Interviewer: A tryptophan sits in a loop of the target, just after two glycines. The target is a DUF7574 domain-containing protein, and its partner here is an 89-residue minibinder.

Target: MNLYELKEAEGLVDVAGLSAGGWEWSEIRVYYKPDARRFFWRSESGCSCNYFGDFDDYTLGDFQDGDREAAIQALKGLSHYDGDPGRDDVEREAAKIRNFKYEETQ

Starting binder: NDLDKIIELMKRIKEIVSKGDEDSIPEIKEILEELEPEVEELIEKSKDDVEFYLFLKRMERDIRILLEEEDPEEFGENIKKFLKIYLGQ

Modelled complex:
């Protein structure tokens, strides 16, 4: 499945993300899976020729998973250079994970 | 809307790059300086759309890298990459 198809099939909800770098980039995206009550995340890196989610063969097994604190630590682990990503961006996105509450919207 | 202005500015850059004029880098950088605040404004409006927000943050970083590039050959290679990624051309 491509990333869009996998997110729909597995019910992944966007929670937070960080990116770093330029032409050579790193990015982490953090999701929540409501029926598992767990966070899922994936880090990718690449060059100017591609982007995050540029594969067509994703499975849920390509993601790491854990509780809220594990997801926060994974997000904070994204680093490229001094000041990248910026401290305010890191704190904002970590707060999204810390304050995340899933409510059924159906 | 804000996205339409961003696209229009990138199309202006593409037109200048397509001419291949050796004196065009300052003109391109003026447009990049105009583009930067438009991208920043759209970022602030897009914080709840994680994928779009991250795309725009990457664009913002790449604009800053281009503005700081002083080597004309590196600039010429990098502006073409920028247009390919963000304008699809």
């Amino acid at each position: 499945m491509n990333l869009y198809e996998l997110k729909e099939a597995e019910g992944l909800v966007d929670v937070a993300g960080l990116s770093a770098g330029g032409w050579e980039w790193s990015e982490i995206r953090v999701y929540y899976k409501p029926d598992a009550r767990r966070f899922f995340w994936r880090s990718e890196s690449g060059c100017s020729c591609n982007y995050f989610g540029d594969f067509d063969d994703y499975t849920l097994g390509d993601f790491q998973d854990g509780d809220r604190e594990a997801a926060i630590q994974a997000l904070k682990g994204l680093s490229h250079y001094d000041g990248d990503p910026g401290r305010d961006d890191v704190e904002r996105e970590a707060a999204k994970i810390r304050n995340f509450k899933y409510e059924e919207t159906q | 809307n804000d996205l339409d202005k961003i696209i229009e500015l990138m199309k202006r850059i593409k037109e200048i790059v397509s001419k291949g004029d050796e004196d065009s880098i300052p003109e391109i950088k003026e447009i990049l300086e105009e583009l930067e605040p438009e991208v920043e404004e759209l970022i602030e409006k897009s914080k709840d759309d994680v994928e779009f927000y991250l795309f725009l943050k990457r664009m913002e970083r790449d604009i800053r890298i281009l503005l700081e590039e002083e080597d004309p050959e590196e600039f010429g290679e990098n502006i073409k990459k920028f247009l390919k990624i963000y304008l699809g051309q």

What surrounds that tryptophan?

Designer: Beside the target's Trp23 lie strands carrying small residues and some charges, then a helix bearing Asp89, Arg92, Glu93 and Lys96. The binder meets them mainly with its third helix. Every structure and effect on binding here comes from computation, with no experiment behind it.

Interviewer: The binder's Tyr53, on that third helix, hydrogen-bonds to the target's Arg92. Can I order p.Tyr53Phe without worrying about losing binding?

Designer: No, predicted binding drops. No reliable pose emerges, but phenylalanine lacks only the hydroxyl, so that polar contact probably matters.

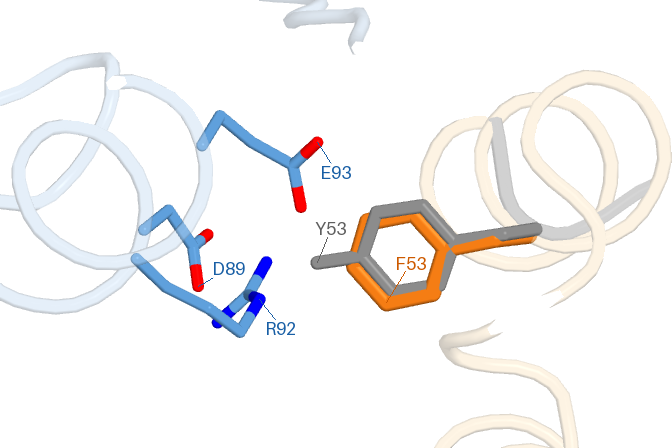
The binder's p.Tyr53Phe near Asp89, Arg92 and Glu93, with the old side chain gray, the new one orange and target residues blue. These views use one predicted model apiece and draw its polar contacts as dashes; the text follows the consensus of the predictions, so the two can differ.

Interviewer: Ile85, on the binder's fourth helix, rests against the target's Ser48. Tell me plainly whether p.Ile85Leu helps or harms.

Designer: Neither, really, in the prediction. Leucine only grazes Ser48, suggesting that this contact contributes little. We keep isoleucine.

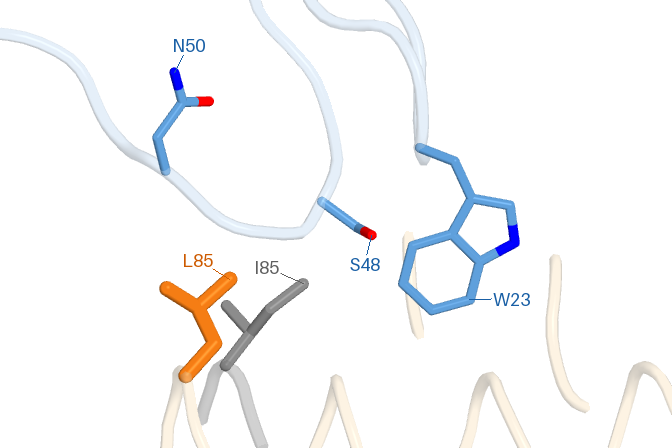
p.Ile85Leu with the target's Trp23, Ser48 and Asn50.

Interviewer: On the third helix, Glu51 forms salt bridges with the target's Lys7 and Arg29, while Leu54 lies across its Gly17, Leu18, Glu27 and Arg29. Predict the outcome of p.Glu51Gln with p.Leu54Met.

Designer: Complex formation is predicted to be disfavoured, and the pose becomes uncertain. Glutamine gives up the charge and methionine is more flexible; either could be responsible.

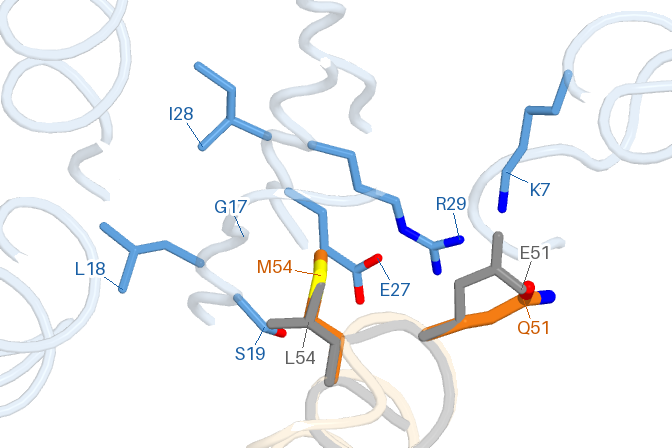
p.Glu51Gln and p.Leu54Met with the target's Lys7, Gly17, Leu18, Glu27 and Arg29.

Interviewer: Further along, Arg61 hydrogen-bonds to the target's Ser19 and Gly21 backbone, and Leu66 touches its Trp23. What is your best estimate for p.Arg61Tyr with p.Leu66Ile?

Designer: Binding strengthens, by this estimate, and both edits enter the working design. Tyr61 lies on the target's Gly21 and Gly22, Ile66 stays against Trp23, and the binder's Leu54 and Asp62 pick up Ser19 and Gly22 respectively. A flat ring may suit the exposed glycine backbone, though neither edit can take the credit alone.

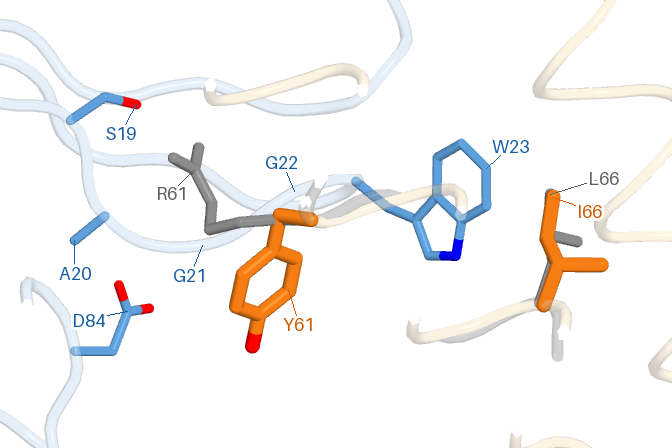
p.Arg61Tyr and p.Leu66Ile along the target's Ser19 to Trp23.

Interviewer: Asn78, on the fourth helix, also touches the target's Trp23. Before I put p.Asn78Lys on the order sheet, does it hurt?

Designer: Yes, predicted binding suffers, so asparagine stays. Lysine still touches Trp23, and the contacts leave the loss unexplained.

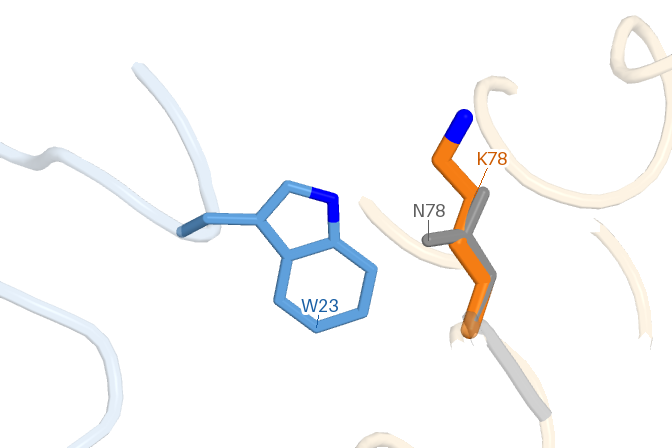
p.Asn78Lys beside the target's Trp23.

Interviewer: Leu54 covers the target's Gly17 to Ser19 and Glu27. The binder's Arg58 leans on Trp25 and hydrogen-bonds to the backbone of Gly22 and Asn50. What do p.Leu54Val and p.Arg58Asn together do to affinity?

Designer: They lower predicted affinity sharply, leaving no trustworthy pose. Both side chains get shorter, so they may no longer reach those partners.

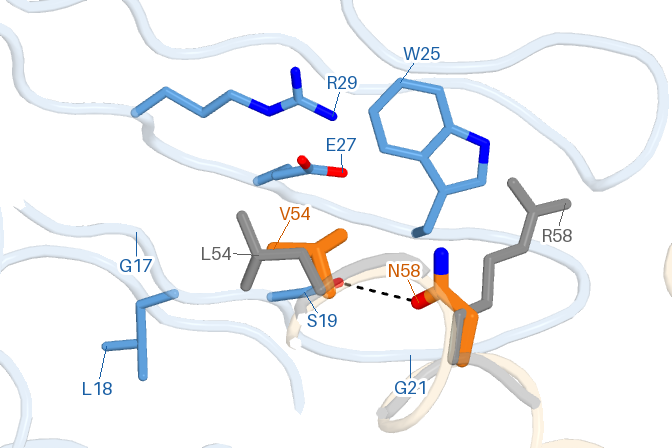
p.Leu54Val and p.Arg58Asn with the target's Gly17, Leu18, Ser19, Trp25 and Glu27.

Interviewer: With Leu54 back on those strands, and the fourth helix's Lys81 against the target's Trp23, can I safely order p.Leu54His with p.Lys81Val?

Designer: No, expect far weaker binding. The model cannot place the binder with confidence. A polar ring may fit leucine's spot badly, or valine may fall short of Trp23.

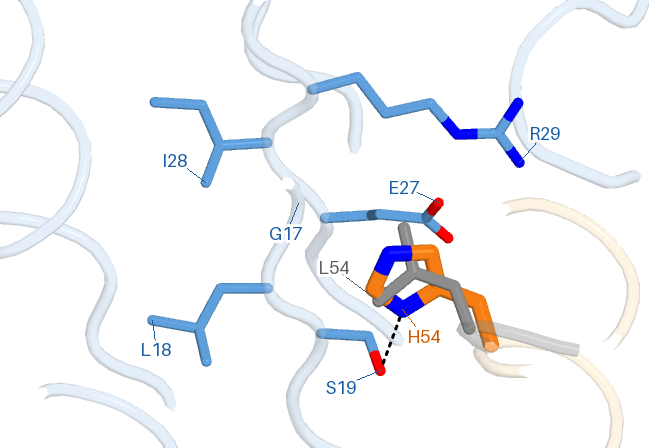
p.Leu54His among the target's Gly17, Leu18, Ser19 and Glu27.

Interviewer: Take the salt-bridging Glu51 and strand-covering Leu54 again. Plainly, do p.Glu51Arg and p.Leu54Ser help or harm?

Designer: They harm predicted binding badly, and no dependable pose remains. Arginine would bring positive charge toward the target's Lys7 and Arg29, while serine removes hydrophobic bulk. Both are plausible causes.

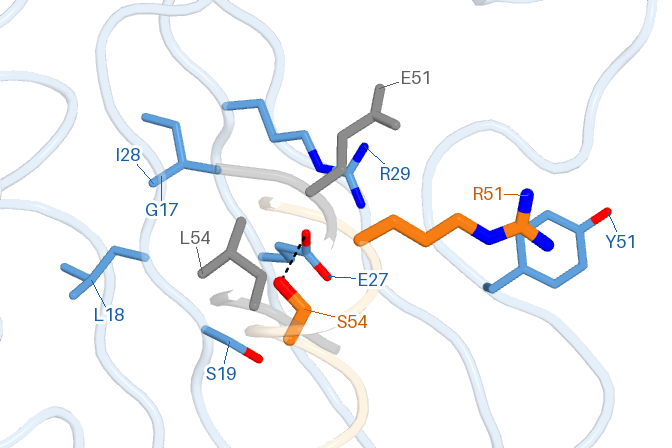
p.Glu51Arg and p.Leu54Ser with the target's Gly17, Leu18, Glu27, Arg29 and Tyr51.

Interviewer: Glu51 pairs with those two positive charges, and Tyr61 covers the target's Gly21 and Gly22. Predict the outcome of p.Glu51Trp with p.Tyr61Asn.

Designer: Complex formation is predicted to be strongly disfavoured, with the placement unresolved. Tryptophan cannot form salt bridges and asparagine covers less surface, so the pair probably weakens two patches.

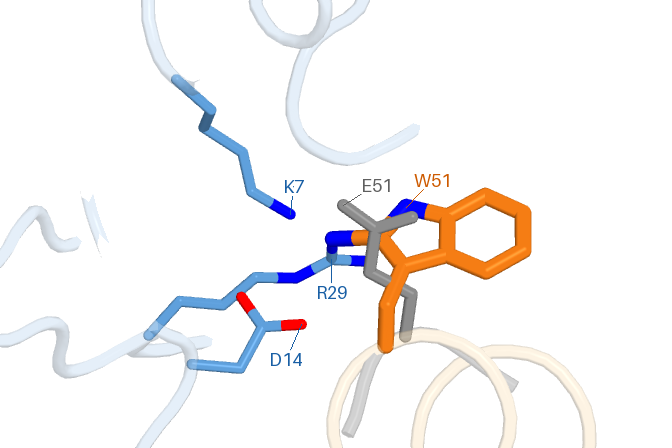
p.Glu51Trp near the target's Lys7, Asp14 and Arg29.

Interviewer: What is your estimate for p.Tyr61Leu alone, replacing the ring on those glycines?

Designer: Binding weakens, by this estimate, so tyrosine stays. Without a convincing pose, I can only suggest that branched leucine lies less well against the loop.

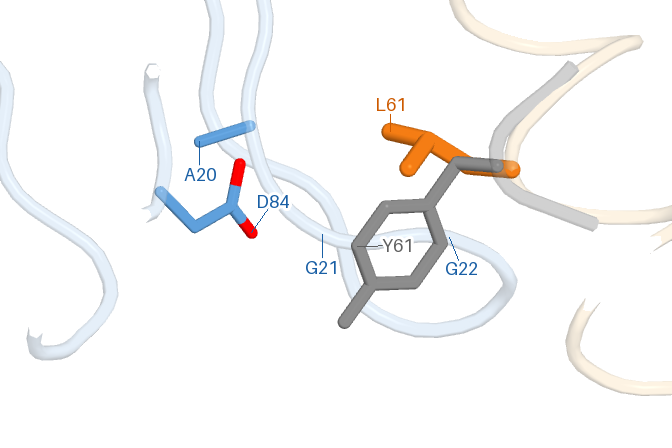
p.Tyr61Leu with the target's Ala20, Gly21, Gly22 and Asp84.

Interviewer: Leu54 still sits on the target's strands, and Lys81 on its Trp23. Before I order p.Leu54Phe with p.Lys81His, do they hurt?

Designer: Yes, predicted binding suffers heavily, and the pose is unreliable. Phenylalanine may be too bulky there, though histidine's share is unknown.

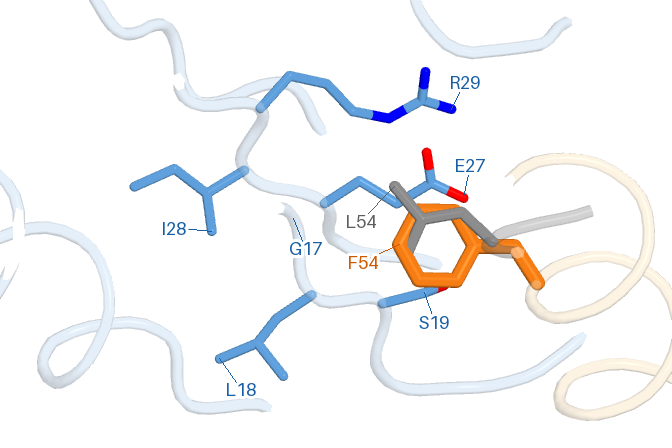
p.Leu54Phe among the target's Gly17, Leu18, Ser19, Glu27 and Arg29.

Interviewer: Lys47, in a binder loop, lies against the target's like-charged Arg92 and makes a backbone hydrogen bond with Lys96. What does p.Lys47Met do to affinity alongside p.Leu54Val on the strands?

Designer: The pair lowers predicted affinity. Met47 keeps both contacts without the charge, but Val54 misses the target's Ser19, and the binder's Glu51 loses its bridge to Lys7. Those losses may outweigh any relief from repulsion. Valine evidently can allow a pose here.

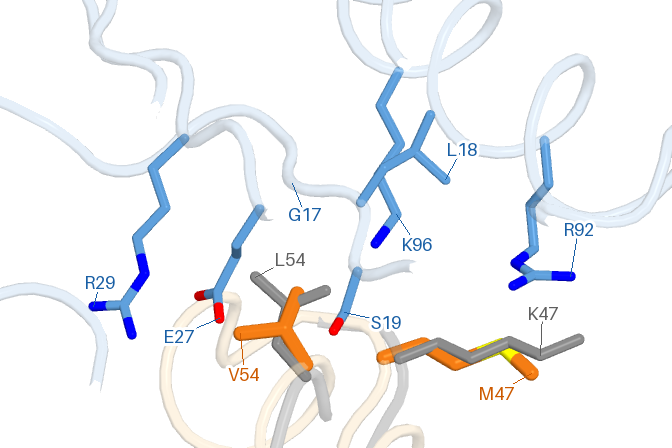
p.Lys47Met and p.Leu54Val with the target's Gly17, Ser19, Glu27, Arg92 and Lys96.

Interviewer: Starting again from Lys47 beside the target's Arg92 and Lys96, can I order p.Lys47Arg without worry?

Designer: Yes, predicted binding improves, and the edit joins the working design. Arg47 keeps those contacts and adds a salt bridge to the target's Asp89, probably thanks to its longer reach. The binder's Tyr53 also trades its hydrogen bond with Arg92 for bonds to Glu93 and the Gly17 backbone.

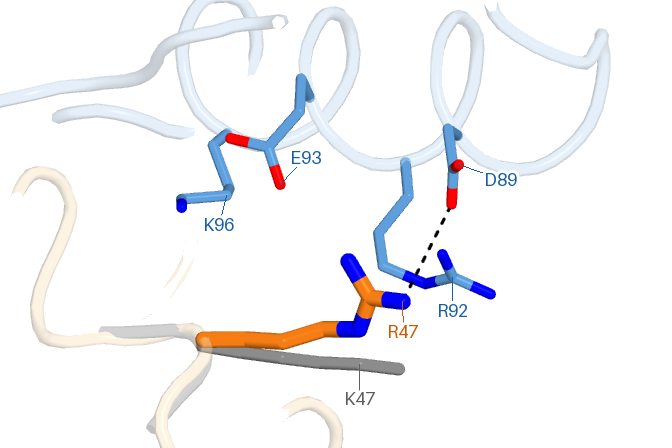
p.Lys47Arg with the target's Asp89, Arg92, Glu93 and Lys96.

Interviewer: Asp62, on the third helix, touches the target's Gly22 and Trp23 and hydrogen-bonds to the Trp23 backbone. Does p.Asp62Ile help or harm?

Designer: It helps, by prediction, and is carried forward. Isoleucine gives up the hydrogen bond but touches both residues, and a nonpolar side chain likely suits the tryptophan better than a partly buried charge. The binder's Arg58 and Tyr61 gain bonds to the backbone of the target's Cys47 and Ser19 respectively, although Tyr61 leaves Gly22.

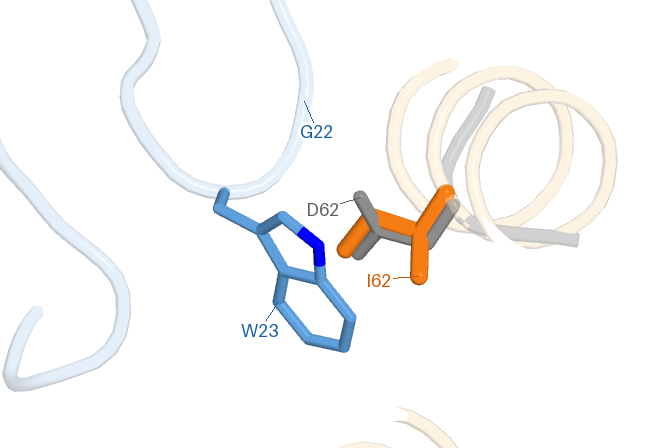
p.Asp62Ile beside the target's Gly22 and Trp23.

Interviewer: Tyr61 now spans the target's Ser19, Ala20 and Gly21, with that backbone bond. Predict the outcome of p.Tyr61Met.

Designer: It is predicted to leave complex formation essentially unaffected, and we keep tyrosine. Methionine settles on Gly21 and Gly22, so a ring seems dispensable here. Its flexible chain may follow the loop better than leucine, which was tried in an earlier design.

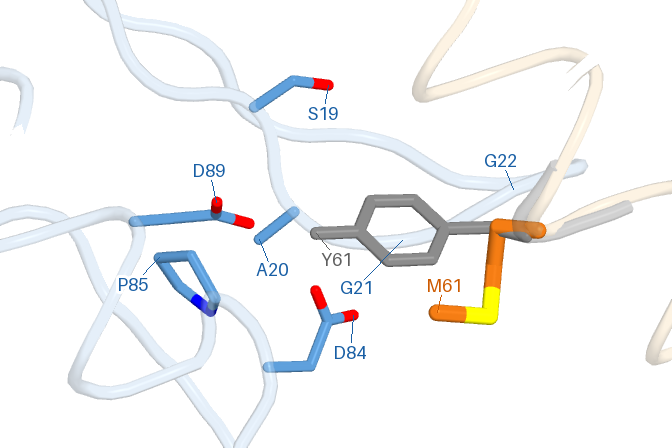
p.Tyr61Met along the target's Ser19 to Gly22.

Interviewer: The binder's Ile65 and Asn78 both touch the target's Trp23. What is your estimate for p.Ile65Asp with p.Asn78Lys?

Designer: Binding is preserved, by this estimate, and neither edit is kept. Asp65 hydrogen-bonds to Trp23 and Lys78 rests against it, while neighbouring contacts show both gains and losses. Aspartate might offset the cost lysine showed alone, but the working design has also changed since then.

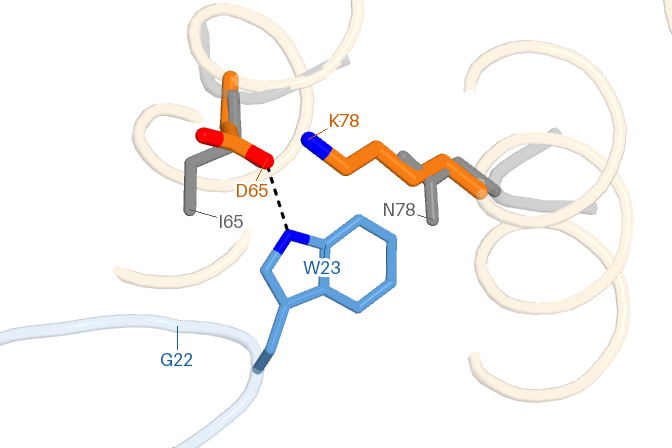
p.Ile65Asp and p.Asn78Lys with the target's Gly22 and Trp23.

Interviewer: Which design comes out best?

Designer: The one carrying p.Lys47Arg, p.Arg61Tyr, p.Asp62Ile and p.Leu66Ile. It is predicted to bind far better than the start, with a confidently modelled interface.

Final binder: NDLDKIIELMKRIKEIVSKGDEDSIPEIKEILEELEPEVEELIEKSRDDVEFYLFLKRMEYIIRIILEEEDPEEFGENIKKFLKIYLGQ

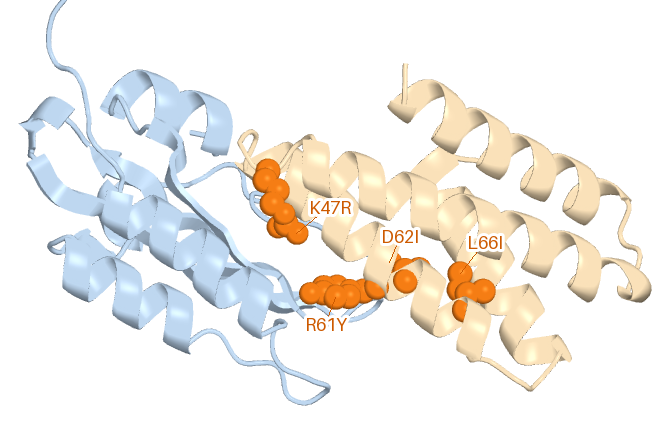
The final complex, with the target pale blue, the binder pale orange and the changed side chains as orange spheres.

Interviewer: So what does this target want?

Designer: The predictions favour nonpolar company for its Trp23, from the binder's Ile62, Ile65 and Ile66, though aspartate at 65 is tolerated alongside Lys78. Its glycine loop suits tyrosine or methionine at binder position 61. Its Asp89 pairs with the binder's Arg47 and Lys57, and tyrosine is preferred to phenylalanine at 53.

They also favour keeping the binder's Leu54 on the strands, Glu51 facing the target's Lys7 and Arg29, and Arg58 reaching backbone oxygens. Every replacement of those three comes with weaker predicted binding, though always in a paired edit, so their separate importance is inferred. Avoid disturbing them, and avoid leucine at 61 or a lone change to lysine at 78.